Designing a Minibinder Against a Bacterial Response Regulator

The starting design is a helical minibinder of 71 residues that lays its second and third helices against a response regulator transcription factor from the Terrabacteria group, possibly just one domain of that protein. All structures and outcomes here are computed predictions; nothing has been measured.

Target: MGARILLVEDDPLIVESLTELLVCEGYSVATASTQRDAIERALGDGACRLVLLDISLADGNGFAVCSAVKAERPEVPVIFLTASDDEFNTVTGLTMGADDYVAKPFRPRELLARIAAALRRAQPERRALRLGPLAI

Starting design: SKEELIRIVKENAEEMKRLAKEKEGKISKNLKLSAEGAAQAFENVADKYSEEQLIKFIELGLRLIEKMRQQ

Co-folded model of the target and the binder:
């Protein structure tokens, strides 16, 4: 079974389309629509391998989700979904430890490529060799 | 010391919250999102980050504060 991806998004149309895309690609998808639920599921589900995360949530803030995940499970890649290429959002996300971002409306092949790349970088043997003690 | 870095980070979080409220309507949506998200992170998880990461939090906080003050 493919890697478990946590999709954090409160727009049900985006959730439906991204879930379909990811499942068709062979991933296992869990979803969360609030900041609190996203943090609980990302940290409580040891099988979570990647978080795909909307910056703007009606009940929360994606940067807060990212920082909480990275504080406890820095090995889990976080990719932001953003409607903006604003300098501040990019710098803030990178400072919180985000691994990548994808603009909305997303291009399916680009999104899938970025997810695959993030998962390859996060593989335990590659992570141990490439990240070492300084990755934290 | 790490305790001093955490104190500074949390003070910056309070200032970012104050400025985001004071400058509401004058700052962009993206600047507001960044400031509010950074403030939450600073308040909630600063004590779990290394000194190196806390320094990056301070740099980000000061940059966001400066930008909001310019508005």
């Amino acid at each position: 079974m493919g890697a478990r991806i946590l999709l954090v998004e409160d727009d049900p149309l985006i959730v439906e389309s991204l879930t379909e895309l990811l499942v068709c690609e062979g991933y296992s998808v869990a979803t969360a629509s609030t900041q609190r639920d996203a943090i609980e599921r990302a940290l409580g589900d040891g099988a979570c391998r990647l978080v795909l995360l909307d910056i703007s949530l009606a009940d929360g803030n994606g940067f807060a989700v990212c920082s909480a995940v990275k504080a406890e499970r820095p090995e889990v890649p976080v990719i932001f979904l953003t409607a903006s290429d604003d300098e501040f959002n990019t710098v803030t996300g990178l400072t919180m430890g985000a691994d990548d971002y994808v603009a909305k409306p997303f291009r399916p092949r680009e999104l899938l490529a970025r997810i695959a790349a993030a998962l390859r970088r996060a593989q335990p043997e590659r992570r141990a060799l490439r990240l070492g003690p300084l990755a934290i | 010391s790490k305790e001093e870095l955490i104190r500074i980070v949390k003070e910056n979080a309070e200032e970012m919250k104050r400025l985001a409220k004071e400058k509401e309507g004058k700052i962009s949506k993206n600047l507001k999102l960044s400031a509010e998200g950074a403030a939450q992170a600073f308040e909630n998880v600063a004590d779990k980050y290394s000194e190196e990461q806390l320094i990056k939090f301070i740099e980000l906080g000061l940059r966001l504060i400066e930008k909001m003050r310019q508005q």

Binder helix 2 runs from the target's loop residues I55, S56, S84 and D86 to a helical stretch bearing A64, S67, A71 and E72. Binder helix 3 lies along another target helix, touching E87, F88, T92, T95 and M96. Each candidate is made by editing the incumbent, the best design so far, and is compared with it.

Q: In binder helix 3, R63 forms a salt bridge with the target's E87. What does R63W do?

A: The candidate scores far above the start and becomes the incumbent. W63 packs against the target's E87, F88 and V91, while the binder's L64 loses touch with F88. Covering this largely nonpolar patch with a broad ring is probably worth more than an exposed salt bridge.

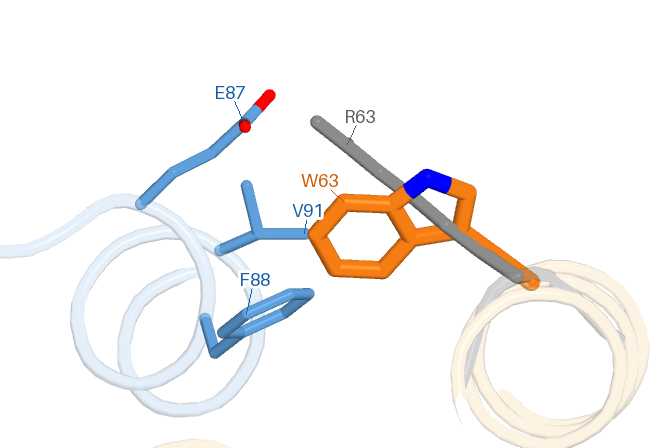
R63W beside the target's E87, F88 and V91, with the old side chain gray, the new one orange and target residues blue. Dashes in these pictures mark polar contacts in a single prediction; some don't hold up in repeat predictions, and the text doesn't count them.

Q: The binder's W63 now rests on the target's E87, F88 and V91. How does W63M compare?

A: It scores far below the incumbent, so tryptophan stays. M63 reaches F88 and V91 but not E87, and the binder's L64 and L33 pick up contacts with the target's F88 and S56. Nonpolar character alone seems insufficient; the ring's breadth and rigidity likely matter.

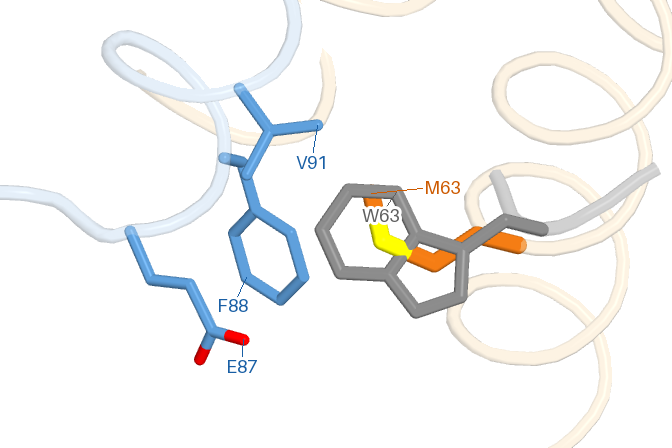
W63M with the target's E87, F88 and V91.

Q: V45, in binder helix 2, packs against the target's S67 and A71. What follows from V45D?

A: This candidate scores above the incumbent and replaces it. D45 still touches A71, and it hydrogen bonds to S67 and the backbone of the target's A68. The binder's Y49 adds a bond to S67, and its L33 touches S56. The site appears to reward a short side chain that accepts hydrogen bonds.

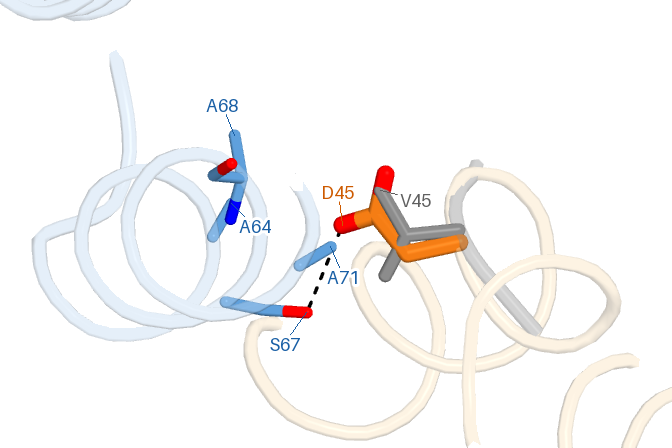
V45D among the target's A64, S67, A68 and A71.

Q: L33, in binder helix 2, leans on the target's I55 and S56, and its backbone hydrogen bonds to the target's N61. What about L33R?

A: The candidate scores far below the incumbent, and no reliable binding position is predicted. There are no new contacts to read, but pressing a charged group against these loops, in place of nonpolar packing, may be costly.

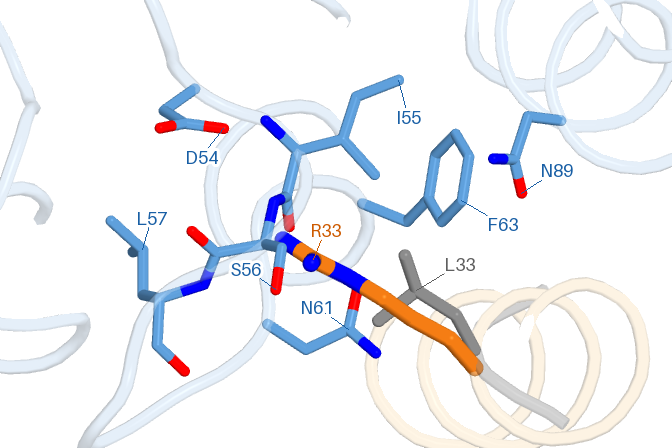
L33R laid onto the earlier design's pose, near the target's I55, S56, N61 and F63.

Q: S34, also in binder helix 2, hydrogen bonds to the target's N89, T92 and F88 backbone, and packs against F88 and T92. How does S34G fare?

A: Far below the incumbent is where it scores. G34 only grazes the target's F63, N89 and T92. Losing the hydroxyl presumably dismantles a small hydrogen bond network, and glycine may loosen the helix too.

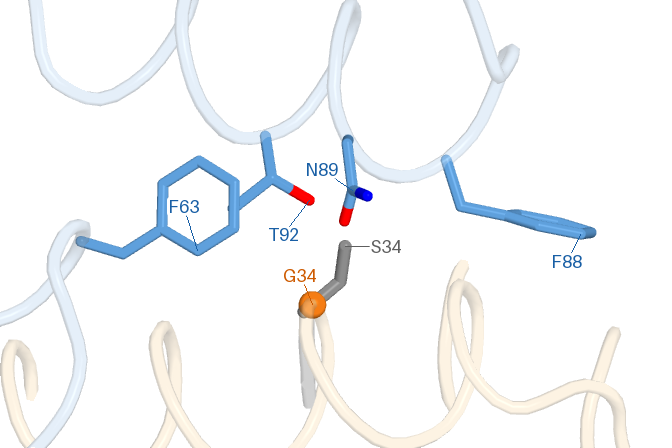
S34G with the target's F63, F88, N89 and T92.

Q: L31, in binder helix 2, touches the target's F88. What is the effect of L31F?

A: It scores below the incumbent. F31 touches the same F88, and the binder's D45 adds packing against the target's S67. The contacts do not explain the drop.

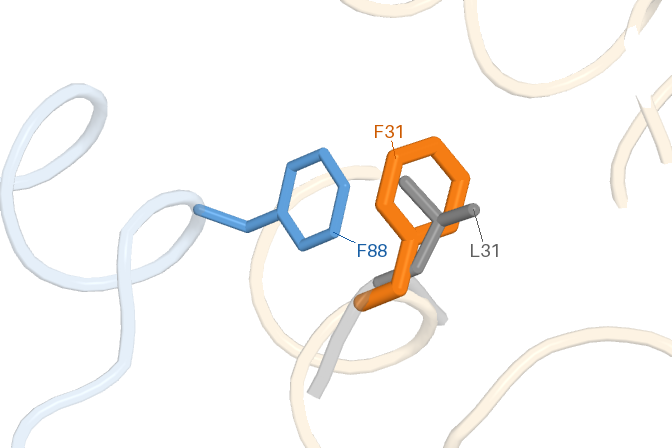
L31F next to the target's F88.

Q: F57, in binder helix 3, packs against the target's T95 and M96. What happens with F57Y?

A: The result scores below the incumbent. Y57 keeps both contacts and hydrogen bonds to the M96 backbone. Elsewhere on the binder, L60 gains contact with M96, but A41 loses it, L33 leaves the target's S56, and Y49 loses its bond to the target's S67 backbone. Accommodating the hydroxyl may shift the binder at a cost greater than one new bond repays.

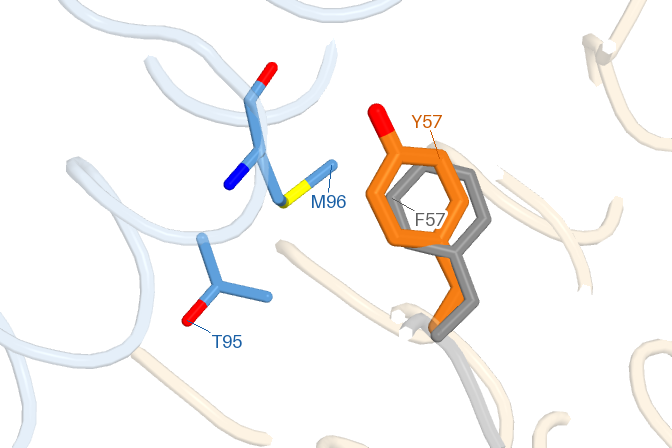
F57Y against the target's T95 and M96.

Q: In binder helix 2, Q40 hydrogen bonds to the target's Q35 and touches A64, while K48 packs against the target's A71 and E72 and forms a salt bridge with the latter. Where does Q40F+K48Y land?

A: It scores far below the incumbent. F40 retains only A64, and Y48 only A71. Losing two polar links is a plausible cause, though the blame cannot be divided between the edits.

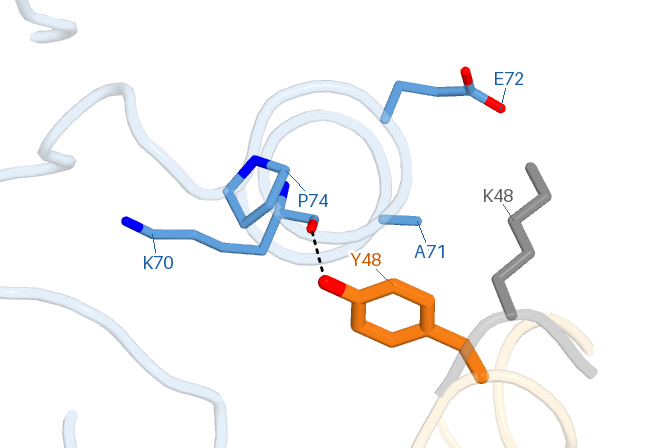
K48Y near the target's K70, A71, E72 and P74.

Q: The binder's L31 touches the target's F88. Its loop residue Y49 rests on the target's A71 and hydrogen bonds to S67 and the backbones of S67 and A71. What comes of L31F+Y49F?

A: The pair scores below the incumbent. F31 stays on F88, F49 packs against the target's K70 and A71 without hydrogen bonds, and the binder's N30 loses its bond to the target's N89. Since L31F alone also fell short, this says little about Y49F.

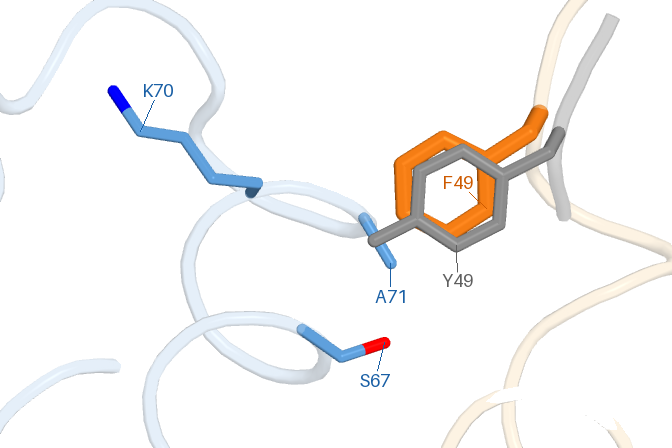
Y49F with the target's S67, K70 and A71.

Q: In binder helix 2, L31 contacts the target's F88, and G37 lightly brushes the target's N61, F63 and A64. How does L31G+G37A do?

A: This candidate scores far below the incumbent, with no dependable placement on the target. A methyl group at 37 might crowd a close approach, or glycine at 31 might sacrifice packing and helix stability. The pair cannot tell us which.

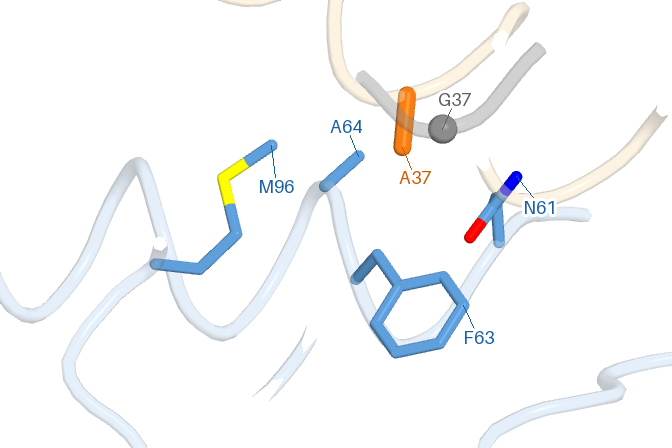
G37A facing the target's N61, F63, A64 and M96.

Q: L60, in binder helix 3, lies against the target's T92 and T95. What does L60N bring?

A: It scores far below the incumbent. N60 touches only T95, and the binder's S34, Q40 and D45 lose hydrogen bonds to the target's T92, Q35 and A68 backbone, respectively. Leucine's nonpolar bulk probably helps seat the neighboring helix as well as its own.

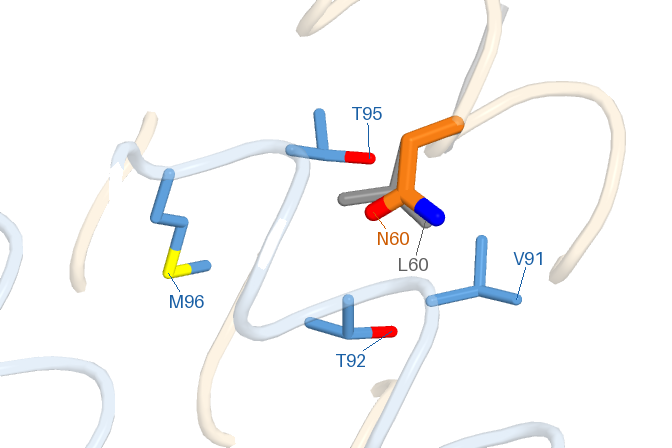
L60N with the target's V91, T92, T95 and M96.

Q: The binder's G37 makes only faint contact with the target's N61, F63 and A64. What does G37H do on its own?

A: The candidate scores far below the incumbent, and the prediction settles on no convincing complex. Both candidates that put a side chain here have lost their placement, suggesting that glycine lets the helix lie close to the target.

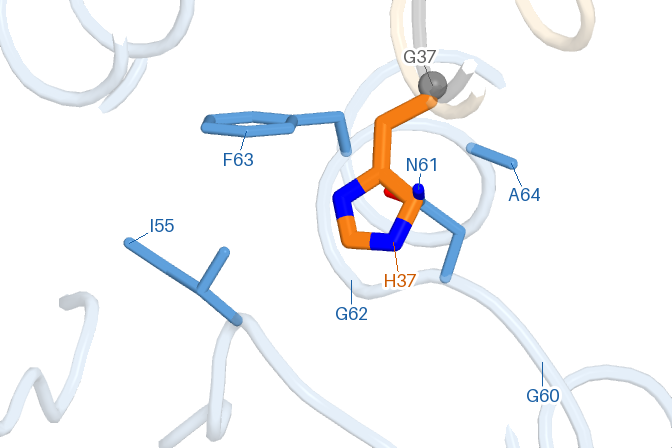
G37H laid onto the earlier design's pose, near the target's G60, N61, G62, F63 and A64.

Q: A41, in binder helix 2, touches the target's M96, and the binder's Y49 hydrogen bonds to the target's S67 and A71. What is the outcome of A41P+Y49Q?

A: Together they score far below the incumbent. P41 touches S67 instead of M96, and Q49 scarcely reaches A71. The binder's D45 loses both hydrogen bonds, and its K48 comes off A71. Proline may distort the helix, but the loss of the ring at 49 could also contribute.

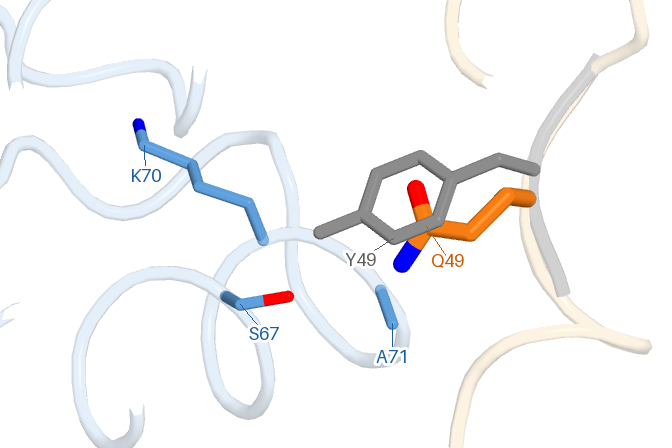
Y49Q beside the target's S67, K70 and A71.

Q: The binder's L31 still packs against the target's F88, and its Y49 still bonds to the target's S67 and A71. How about L31Q+Y49F?

A: This pair scores above the incumbent and takes its place. Q31 touches F88, and F49 packs against the target's K70 and A71. The candidate differs from L31F+Y49F only at 31, so glutamine is favored over phenylalanine there, perhaps because it can touch F88 while presenting a polar tip to water. Neither edit was tried alone, so the gain over the incumbent belongs to the pair.

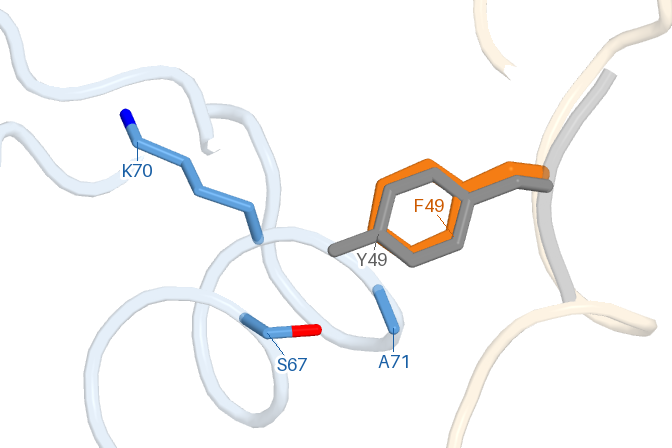
Y49F alongside the target's S67, K70 and A71.

Q: In binder helix 2, K29 just grazes the target's S56, while D45 hydrogen bonds to the target's S67 and A68 backbone and touches A71. What does K29M+D45W give?

A: It scores below the incumbent. M29 makes no lasting contact, and W45 spreads over the target's S67, A68, A71 and E72 without the hydrogen bonds. That fits a preference for polar bonding at 45, although K29M may share responsibility.

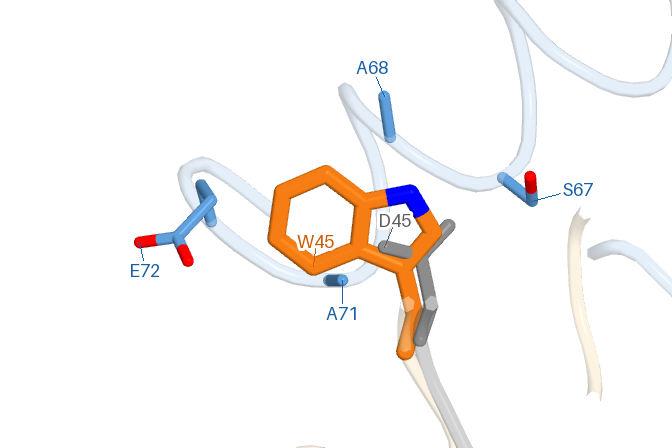
D45W over the target's S67, A68, A71 and E72.

Q: The binder's L33 packs against the target's I55 and S56, and its F49 against the target's K70 and A71. How does L33W+F49T compare?

A: The candidate scores about level with the incumbent, which is kept. W33 extends its packing to the target's N61 and F63 and hydrogen bonds to the I55 backbone. T49 has no stable contact, while the binder's K48 leaves A71 and its N30 loses a bond to the target's N89. A gain at 33 may offset a loss at 49. Since tryptophan fits, arginine's trouble at 33 was probably more than size.

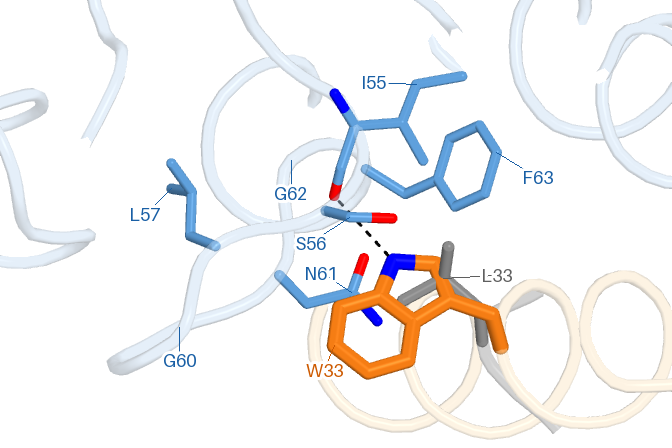
L33W among the target's I55, S56, N61 and F63.

Q: N30, in binder helix 2, hydrogen bonds to the target's S84, D86 and N89. What changes with N30D?

A: It scores much the same as the incumbent and is not adopted. D30 keeps the bonds to S84 and N89 but loses the one to D86, whose negative charge now lies near its own. The surviving bonds may be enough to hold this spot.

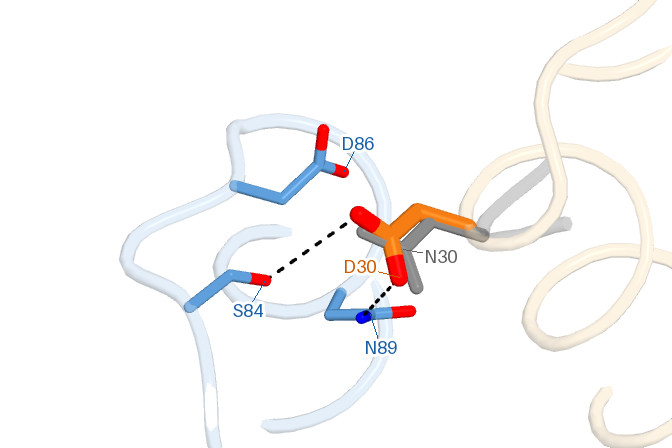
N30D with the target's S84, D86 and N89.

Q: The binder's S34 nestles against the target's F88 and T92, hydrogen bonding to N89, T92 and the F88 backbone. What results from S34M?

A: This candidate scores far below the incumbent and has no trustworthy predicted pose. Methionine is longer than serine and lacks its hydroxyl. Taken with S34G, this suggests a tight site that needs a small hydrogen bonding group.

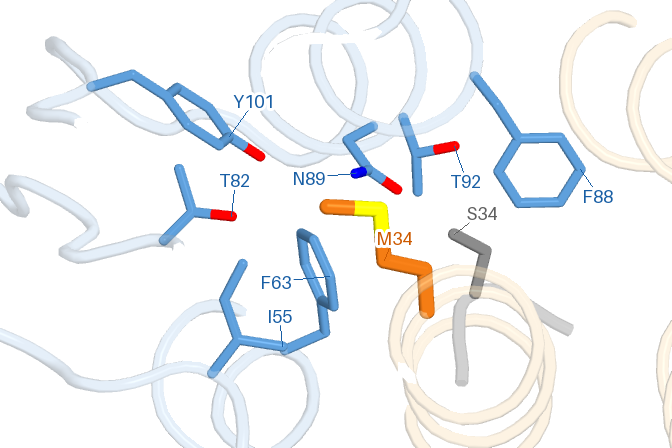
S34M near the target's F63, F88, N89 and T92.

The best design overall carries L31Q+V45D+Y49F+R63W. It scores far above the start, and its interface is predicted with confidence.

Final design: SKEELIRIVKENAEEMKRLAKEKEGKISKNQKLSAEGAAQAFENDADKFSEEQLIKFIELGLWLIEKMRQQ

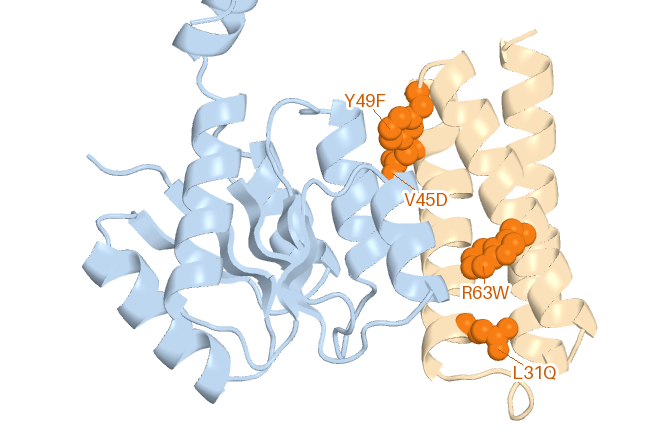
The whole final complex, with the target pale blue, the binder pale orange and side chains that differ from the start shown as orange spheres.

What this target wants, as far as the predictions go, is nonpolar cover along its helix from E87 to M96 and well-placed polar groups nearby. On binder helix 3 they favor tryptophan at 63 over the target's E87, F88 and V91, leucine at 60 against T92 and T95, and phenylalanine at 57 against T95 and M96.

On binder helix 2 they favor serine at 34, bonded to the target's N89 and T92, glycine at 37, and aspartate at 45, bonded to the target's S67 and A68. Binder position 33 suits leucine and may accept tryptophan, while 30 takes asparagine or aspartate about equally. Glutamine at 31 and phenylalanine at 49 are favored as a pair. The binder's Q40 and K48, linked to the target's Q35 and E72, seem worth keeping, though they were only changed together.

The predictions argue against arginine at binder position 33, removing or enlarging the side chain at 34, bulk at 37, phenylalanine at 31, tyrosine at 57, asparagine at 60 and, less certainly, proline at 41. They also caution that an added hydrogen bond or a wider contact need not improve predicted binding when other contacts are given up for it.